Engineer: The target is an Hpt domain-containing protein from Pseudomonadaceae: MPDLPMDLDPVVQSTLRELMQDDYPLLLDTFIQDGKKRLATLASSLERQHWDTFRQAAHSFKGSCGNMGAEALQYACERAEQAGLHGDAEVASQCYLEMRELFQRVQLRLER

The starting binder is a nanobody: EVQLVESGGGLVKPGGSLRLSCAASGFPFNVHSLAWFRQAPGKEREFVSAINFFGNTEYADSVKGRFTISRDNAKNSLYLQMNSLRAEDTAVYYCAATFYLFPPLSREEEYDYWGQGTLVTVSS

Predicted starting complex, target first:
Amino acid sequence: MPDLPMDLDPVVQSTLRELMQDDYPLLLDTFIQDGKKRLATLASSLERQHWDTFRQAAHSFKGSCGNMGAEALQYACERAEQAGLHGDAEVASQCYLEMRELFQRVQLRLER
Amino acid sequence: EVQLVESGGGLVKPGGSLRLSCAASGFPFNVHSLAWFRQAPGKEREFVSAINFFGNTEYADSVKGRFTISRDNAKNSLYLQMNSLRAEDTAVYYCAATFYLFPPLSREEEYDYWGQGTLVTVSS
Repeated sequence: MPDLPMDLDPVVQSTLRELMQDDYPLLLDTFIQDGKKRLATLASSLERQHWDTFRQAAHSFKGSCGNMGAEALQYACERAEQAGLHGDAEVASQCYLEMRELFQRVQLRLER
Repeated sequence: EVQLVESGGGLVKPGGSLRLSCAASGFPFNVHSLAWFRQAPGKEREFVSAINFFGNTEYADSVKGRFTISRDNAKNSLYLQMNSLRAEDTAVYYCAATFYLFPPLSREEEYDYWGQGTLVTVSS
């Protein structure tokens, strides 16, 4: 069985703490607020089937997740981006729900 | 409200220098990557230079050795020192910002916030 993607890579987080030093809490808060905004955009664009908006929000969120080491969420964002590119409402809805759950898990780990 | 306000543009002769500034507000400046883009009349906007939050820089080949990007986190300001200016540097210069930590920083579509631009004219 292939390795499962992590909710949050602790090596990436340790590296970010070292690089950011006093700015690390600001980095975390910025990521959390950005994630909330993008999930809200994904929800509304999914409901209205505004696929370009959905795809763009998923794309941007994927980049942020990669930077923070949120591998499972990053993978879900990639799938959501592809669903938006193809206008696949069923897959997009499934990806959105998964992204919401995974983000909640990431947020809890970052706020500890 | 997010604002990026460029200044320092003007008319300069070939071989001259200008320093552009970008004053930022309304977002956490210290954890954002910042860039300069430019757009000449009738052309697509192109990458000039970027600096990430820990100081790593990128430059378009056309400006390497002539332009220097810098940031001052205490002043929420981004700068572009432009030396040895040429006619082809004539453009509107835009300041941009993104929460995007790693290279490549040259991709316009990754920038969330944009200023309105400042005009640089290099002419005899």

How does it sit on the target?

Analyst: Every structure and outcome here is computed, and none is measured. Numbering runs sequentially along each chain, without an antibody scheme.

The nanobody lies against target helices. In CDR1, Pro28 and Val31 cover a largely nonpolar patch around target Leu26, while Asn30 hydrogen-bonds to target Asp23. In CDR2, Phe53 rests on target Met20. In CDR3, Phe99 nestles among target Leu27, Thr30, Phe31 and Ser64, and the next three residues lie along target Gly63 and Asn67. Binder Glu110 and Asp112 reach target His59 and Arg38, respectively.

Engineer: Binder Val31 touches target Met20, Leu26, Leu27 and Thr30. What does V31A do to binding?

Analyst: Predicted binding becomes much weaker, and the variant has no reliable placement. Alanine lacks two of valine's carbons, so it probably leaves this patch underfilled. The starting design remains the current lead.

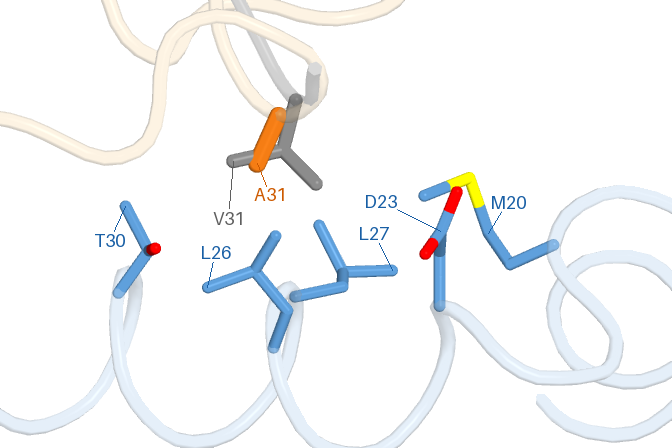
V31A is shown with the old side chain gray, the new one orange, and target Met20, Asp23, Leu26, Leu27 and Thr30 blue. Each close-up shows one of several predicted models, with close polar atoms joined by dashes; only those that persist from model to model count as bonds in the text.

Engineer: Binder Phe53 rests on target Met20. True or false: F53Y would favor binding.

Analyst: True, as modelled. Tyr53 keeps that contact and also meets target Asp23, forming a hydrogen bond. Its hydroxyl seems to suit a spot where nonpolar surface borders an acid. Elsewhere, binder Asp112 gains a hydrogen bond to target Ser60, and binder Val31 loses target Leu27. This becomes the current lead.

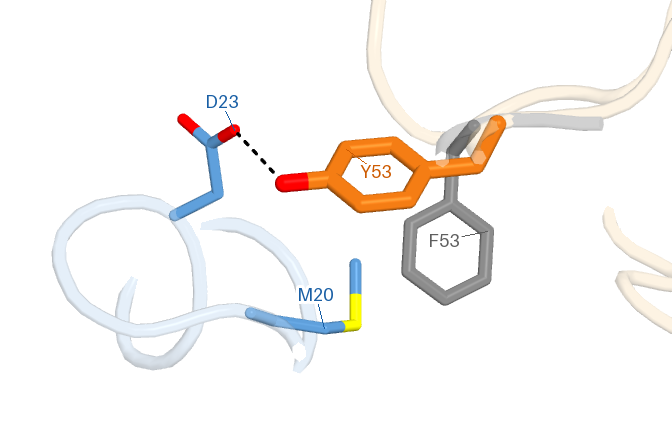
F53Y is shown beside target Met20 and Asp23.

Engineer: Binder Pro103 makes no lasting target contact. What is your verdict on P103R: a help, a hindrance, or neither?

Analyst: A predicted help, and it is carried forward. Arg103 has no consistent partner either, so any effect is probably indirect, perhaps through loop shape. Binder Phe99 gains contact with target Asp34 and binder Tyr113 hydrogen-bonds to target Lys37, while binder Val31 leaves target Met20.

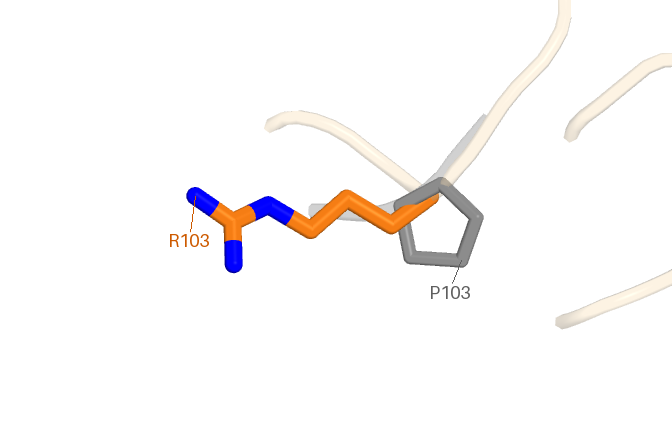
P103R is shown with no target residue near enough to draw.

Engineer: Binder Phe99 now touches target Leu27, Thr30, Phe31, Asp34 and Ser64, and binder Leu101 touches target Met20, Leu27 and Asn67. Both make backbone hydrogen bonds to that asparagine. Would you expect F99M with L101H to help engagement?

Analyst: No, it should hinder engagement severely. No dependable binding arrangement emerges. Losing the aromatic ring or putting polar histidine against nonpolar surface could be responsible, but this variant cannot separate them.

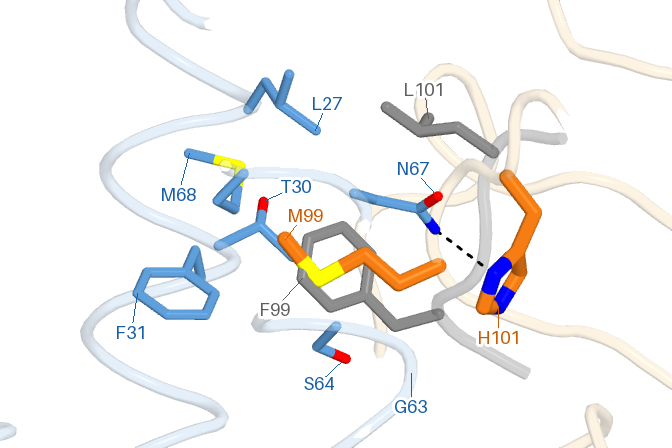
F99M and L101H are shown with target residues including Leu27, Phe31, Ser64 and Asn67.

Engineer: Binder Tyr53 touches target Met20 and hydrogen-bonds to target Asp23. Is Y53R an improvement or a regression over the current lead?

Analyst: A predicted regression. Arg53 keeps both contacts, forming a salt bridge with target Asp23 and a hydrogen bond to the target Met20 backbone. Binder Val31 and Phe54 gain packing too. However, binder Phe99, Phe102 and Tyr113 lose target Asp34, Asn67 and Lys37, respectively. The local gains may come at the expense of how CDR3 sits, and tyrosine stays.

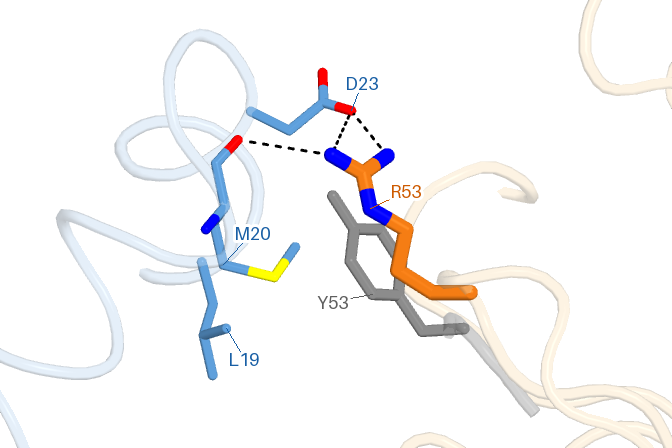
Y53R is shown near target Leu19, Met20 and Asp23.

Engineer: Binder Phe102 lies against target Asn67. What consequence does F102R have?

Analyst: Computed binding becomes far weaker. Arg102 only grazes that asparagine, and binder Phe99 loses target Asp34. This position likely prefers a nonpolar side chain to a charge with no partner.

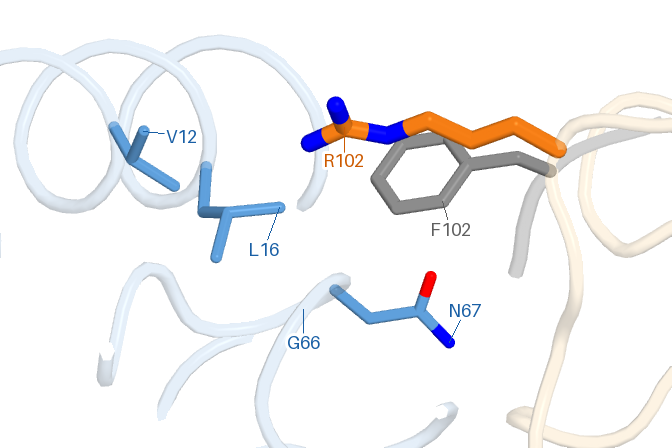
F102R is shown with target Val12, Leu16, Gly66 and Asn67.

Engineer: Binder Pro28 touches target Leu26 and Thr30. True or false: P28A would favor binding.

Analyst: False; predicted binding is about the same. Ala28 keeps both contacts, suggesting that a small nonpolar side chain is enough here. The current lead keeps proline.

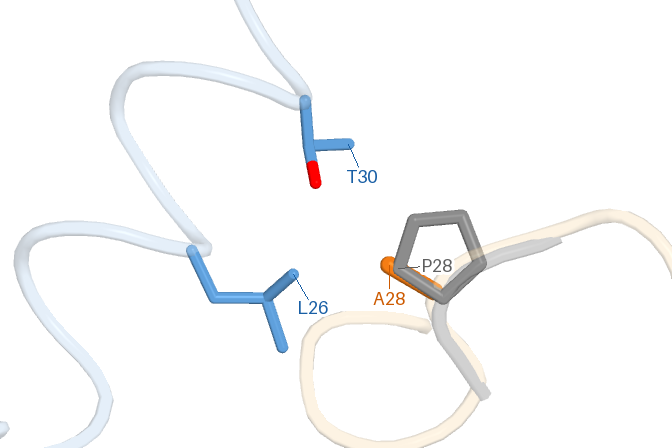
P28A is shown against target Leu26 and Thr30.

Engineer: Binder His32 brushes target Thr30, while binder Asp112 has a salt bridge to target Arg38 and a hydrogen bond to target Ser60. Is H32L with D112T a help, a hindrance, or neither?

Analyst: A major hindrance in the prediction, which leaves the binder's position uncertain. Removing the charge that pairs with target Arg38 is a plausible cause, though H32L could also disturb CDR1.

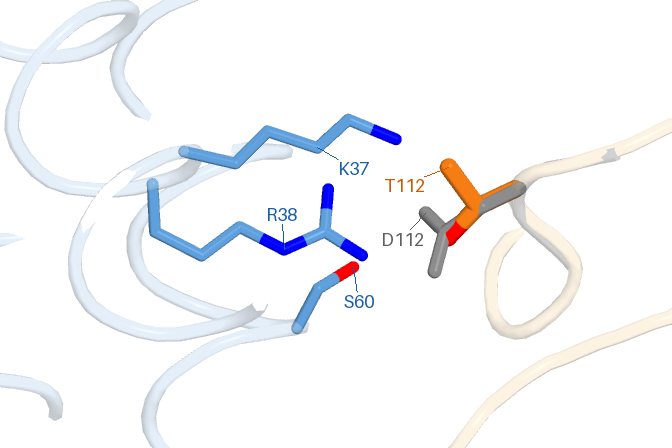
D112T is shown near target Lys37, Arg38 and Ser60, with the variant laid onto the earlier design's pose.

Engineer: Binder Tyr53 meets target Met20 and Asp23, and binder Tyr100 covers target Gly63. Should Y53F with Y100K help engagement?

Analyst: No, it is expected to hinder it greatly, and no convincing complex forms. Y53F removes the hydroxyl that appeared useful earlier. Still, the starting design docks with phenylalanine there, so the lysine or the combination may also matter.

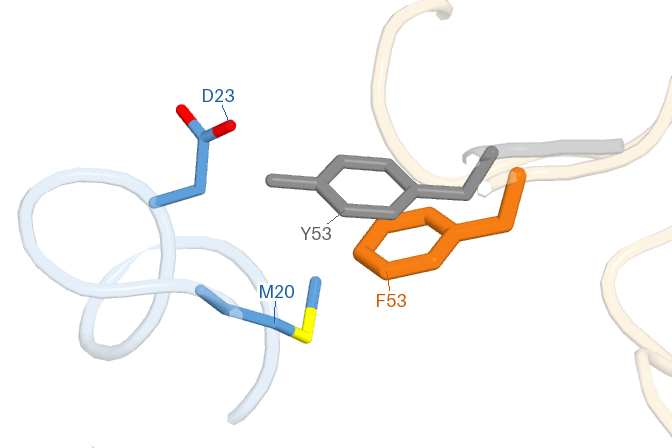
Y53F is shown near target Met20 and Asp23, with the variant superimposed on the earlier design's pose.

Engineer: Binder Pro28 touches target Leu26 and Thr30, and binder Phe99 fills the space by target Leu27 and Phe31. Is P28K with F99N an improvement or a regression?

Analyst: A large predicted regression, with no trustworthy placement. Both replacements put polar groups where nonpolar ones made contact, so either could undermine the packing.

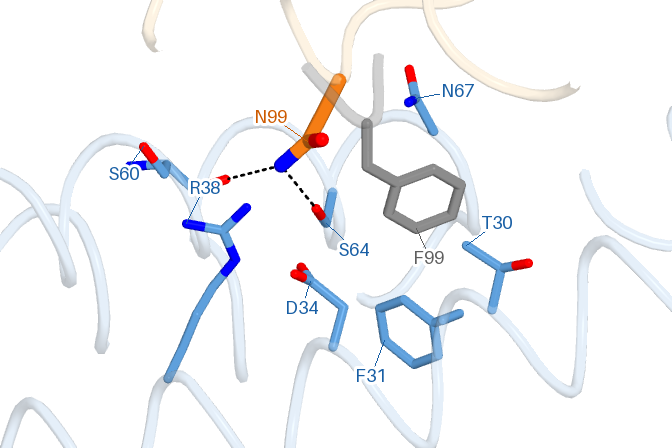
F99N is shown with target residues including Thr30, Phe31, Asp34 and Ser64.

Engineer: Binder Leu101 sits among target Met20, Leu27 and Asn67. How does L101Y affect binding?

Analyst: Modelled binding becomes much weaker. Tyr101 still touches target Leu27 and Asn67, but loses target Met20 and the backbone hydrogen bond. Binder Phe54 picks up that methionine, while binder Phe99 loses target Asp34. The larger ring probably fits poorly and displaces the loop.

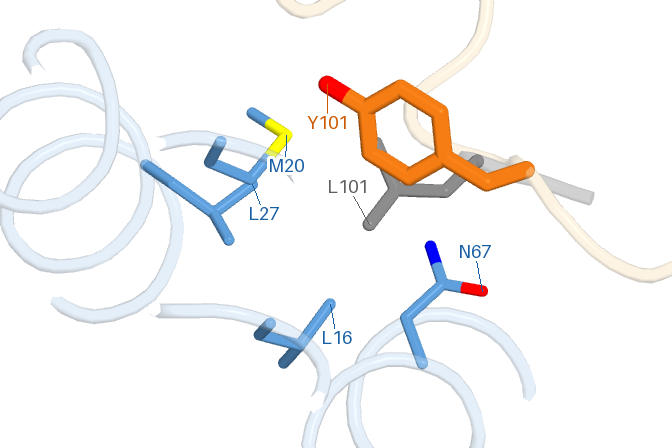
L101Y is shown among target Leu16, Met20, Leu27 and Asn67.

Engineer: Binder Phe99 contacts target Leu27, Thr30, Phe31, Asp34 and Ser64. True or false: F99H alone would favor binding.

Analyst: False; it is predicted to disfavor binding strongly. His99 hydrogen-bonds to target Arg38 and the backbones of target Ser60 and Ser64, and keeps its backbone bond to target Asn67. But it gives up target Leu27, Thr30, Phe31 and Asp34. Extra hydrogen bonds apparently cannot repay the lost packing, perhaps because those polar groups could already bond to water.

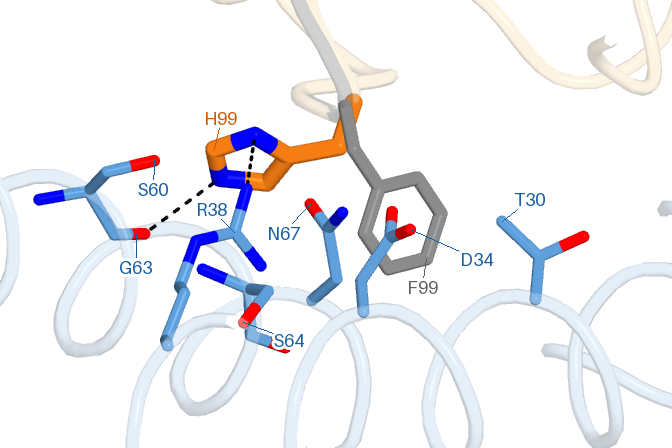
F99H is shown with target residues including Thr30, Arg38, Ser60 and Ser64.

Engineer: Binder Phe99 has those same neighbors in the current lead, and binder Asp112 pairs with target Arg38 and Ser60. What is your verdict on F99T with D112E?

Analyst: A large hindrance, as computed. Thr99 retains only the backbone bond to target Asn67. The longer Glu112 keeps the salt bridge but loses target Ser60 and approaches the like charge of target Asp34. Binder Leu101 and Tyr113 also lose contacts. Lost packing and repulsion may both contribute.

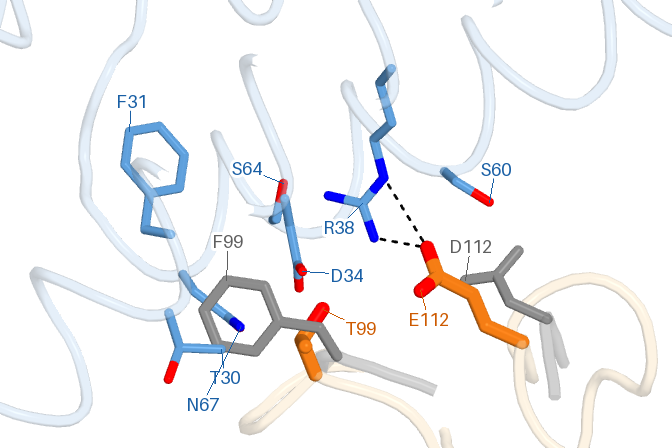
F99T and D112E are shown with target residues including Phe31, Asp34, Arg38 and Ser60.

Engineer: Binder Asn30 now only skims target Asp23 and Leu26, and binder Tyr100 covers target Gly63. Would you expect N30R with Y100R to help?

Analyst: Yes, it should help, and both join the current lead. Arg30 lies against both target residues and forms a salt bridge with the aspartate, while Arg100 still covers the glycine. Binder Phe102 shifts from target Asn67 to Leu16. The new charge pair is an attractive explanation, but neither replacement is tested alone.

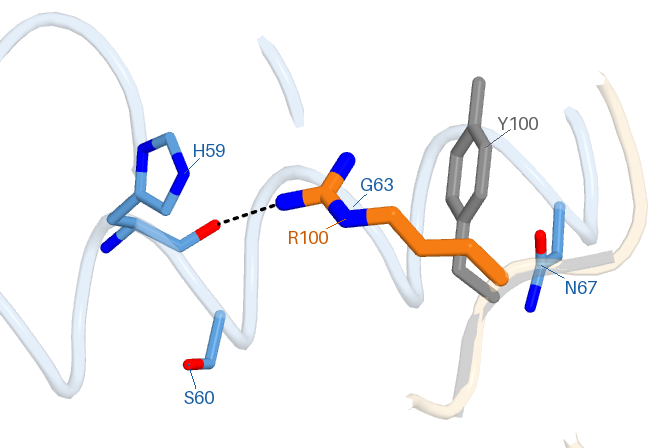
Y100R is shown near target His59, Ser60, Gly63 and Asn67.

Engineer: With binder Phe102 now on target Leu16, is F102M an improvement or a regression?

Analyst: Neither; it is predicted to perform on par. Met102 makes only glancing contact with target Leu19. Given the arginine result, nonpolar character may matter more here than a particular contact. Phenylalanine stays.

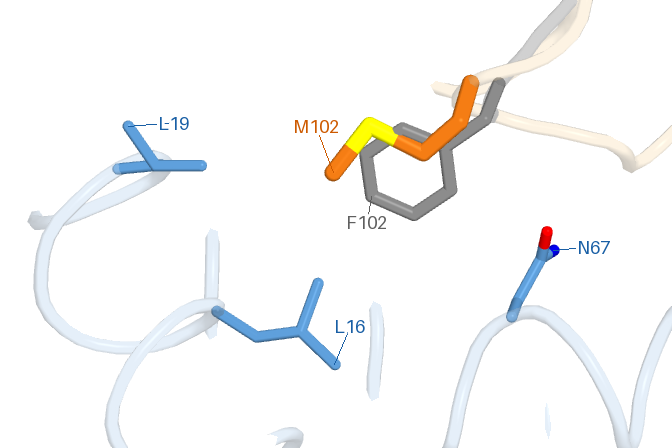
F102M is shown beside target Leu16, Leu19 and Asn67.

Engineer: Binder Thr98 has no persistent target contact, and binder Glu110 hydrogen-bonds to target His59. What consequence does T98V with E110D have?

Analyst: Predicted binding becomes stronger, and both are kept. Val98 likewise lacks a regular partner, Asp110 preserves the hydrogen bond, and binder Phe102 loses target Leu16. The contacts do not explain the gain.

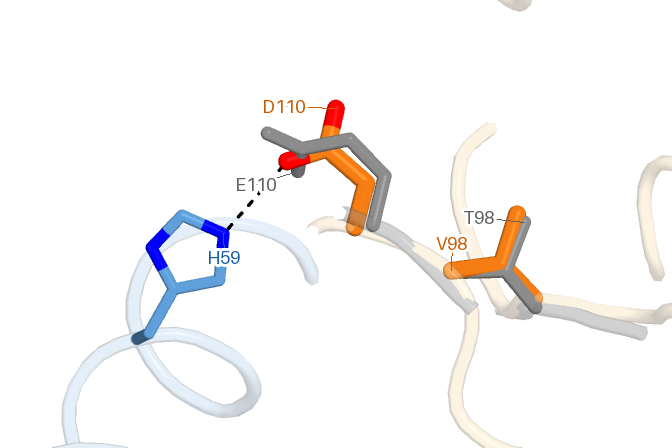
E110D and T98V are shown with target His59.

Engineer: Binder Arg100 covers target Gly63, and binder Asp110 bonds to target His59. True or false: R100D with D110F would favor binding.

Analyst: False; modelled binding is far weaker. Asp100 leaves the glycine and scarcely reaches target Asn67, while Phe110 touches the histidine without a hydrogen bond. Binder Leu101 loses its hold on target Asn67, and binder Asp112 nears the negative charge of target Asp34. Together the replacements seem to unseat CDR3.

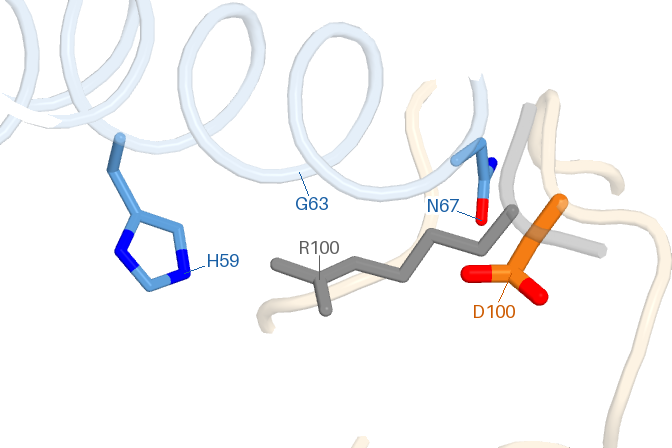
R100D is shown near target His59, Gly63 and Asn67.

Engineer: Which design comes out best overall?

Analyst: The one carrying N30R, F53Y, T98V, Y100R, P103R and E110D. It has a confidently modelled interface and is predicted to bind far better than the start: EVQLVESGGGLVKPGGSLRLSCAASGFPFRVHSLAWFRQAPGKEREFVSAINYFGNTEYADSVKGRFTISRDNAKNSLYLQMNSLRAEDTAVYYCAAVFRLFRPLSREEDYDYWGQGTLVTVSS

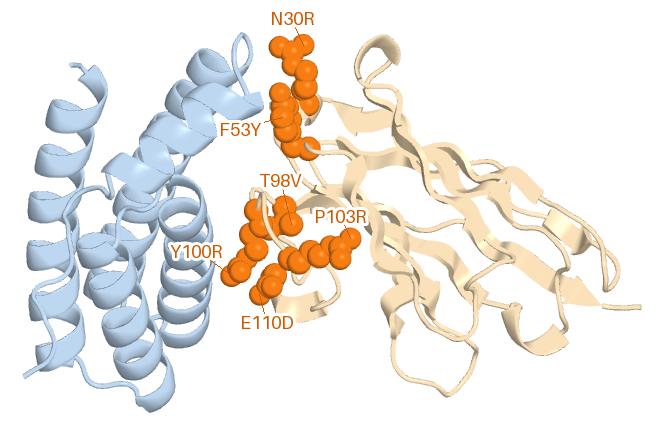
The final complex is shown with the target pale blue, the binder pale orange, and side chains that differ from the start as orange spheres.

Engineer: What does this target want from a binder?

Analyst: The predictions favor a closely fitted nonpolar core: binder Val31 on target Leu26 and Thr30, binder Phe99 against target Leu27 and Phe31, and binder Leu101 on target Met20 and Leu27, with backbone bonds to target Asn67.

Around it, they favor matched polar partners. Binder Tyr53 and Arg30 meet target Asp23, and binder Asp110, Asp112 and Tyr113 meet target His59, Arg38 and Lys37, respectively, though only Tyr53 among these is tested alone. Binder position 28 tolerates alanine, 102 tolerates methionine, and 103 prefers arginine to proline despite lacking a steady contact.

They argue against shrinking binder Val31, making Phe99 polar, enlarging Leu101 to tyrosine, or putting arginine at 53 or 102. A new hydrogen bond or salt bridge appears to be a poor trade when it costs established packing.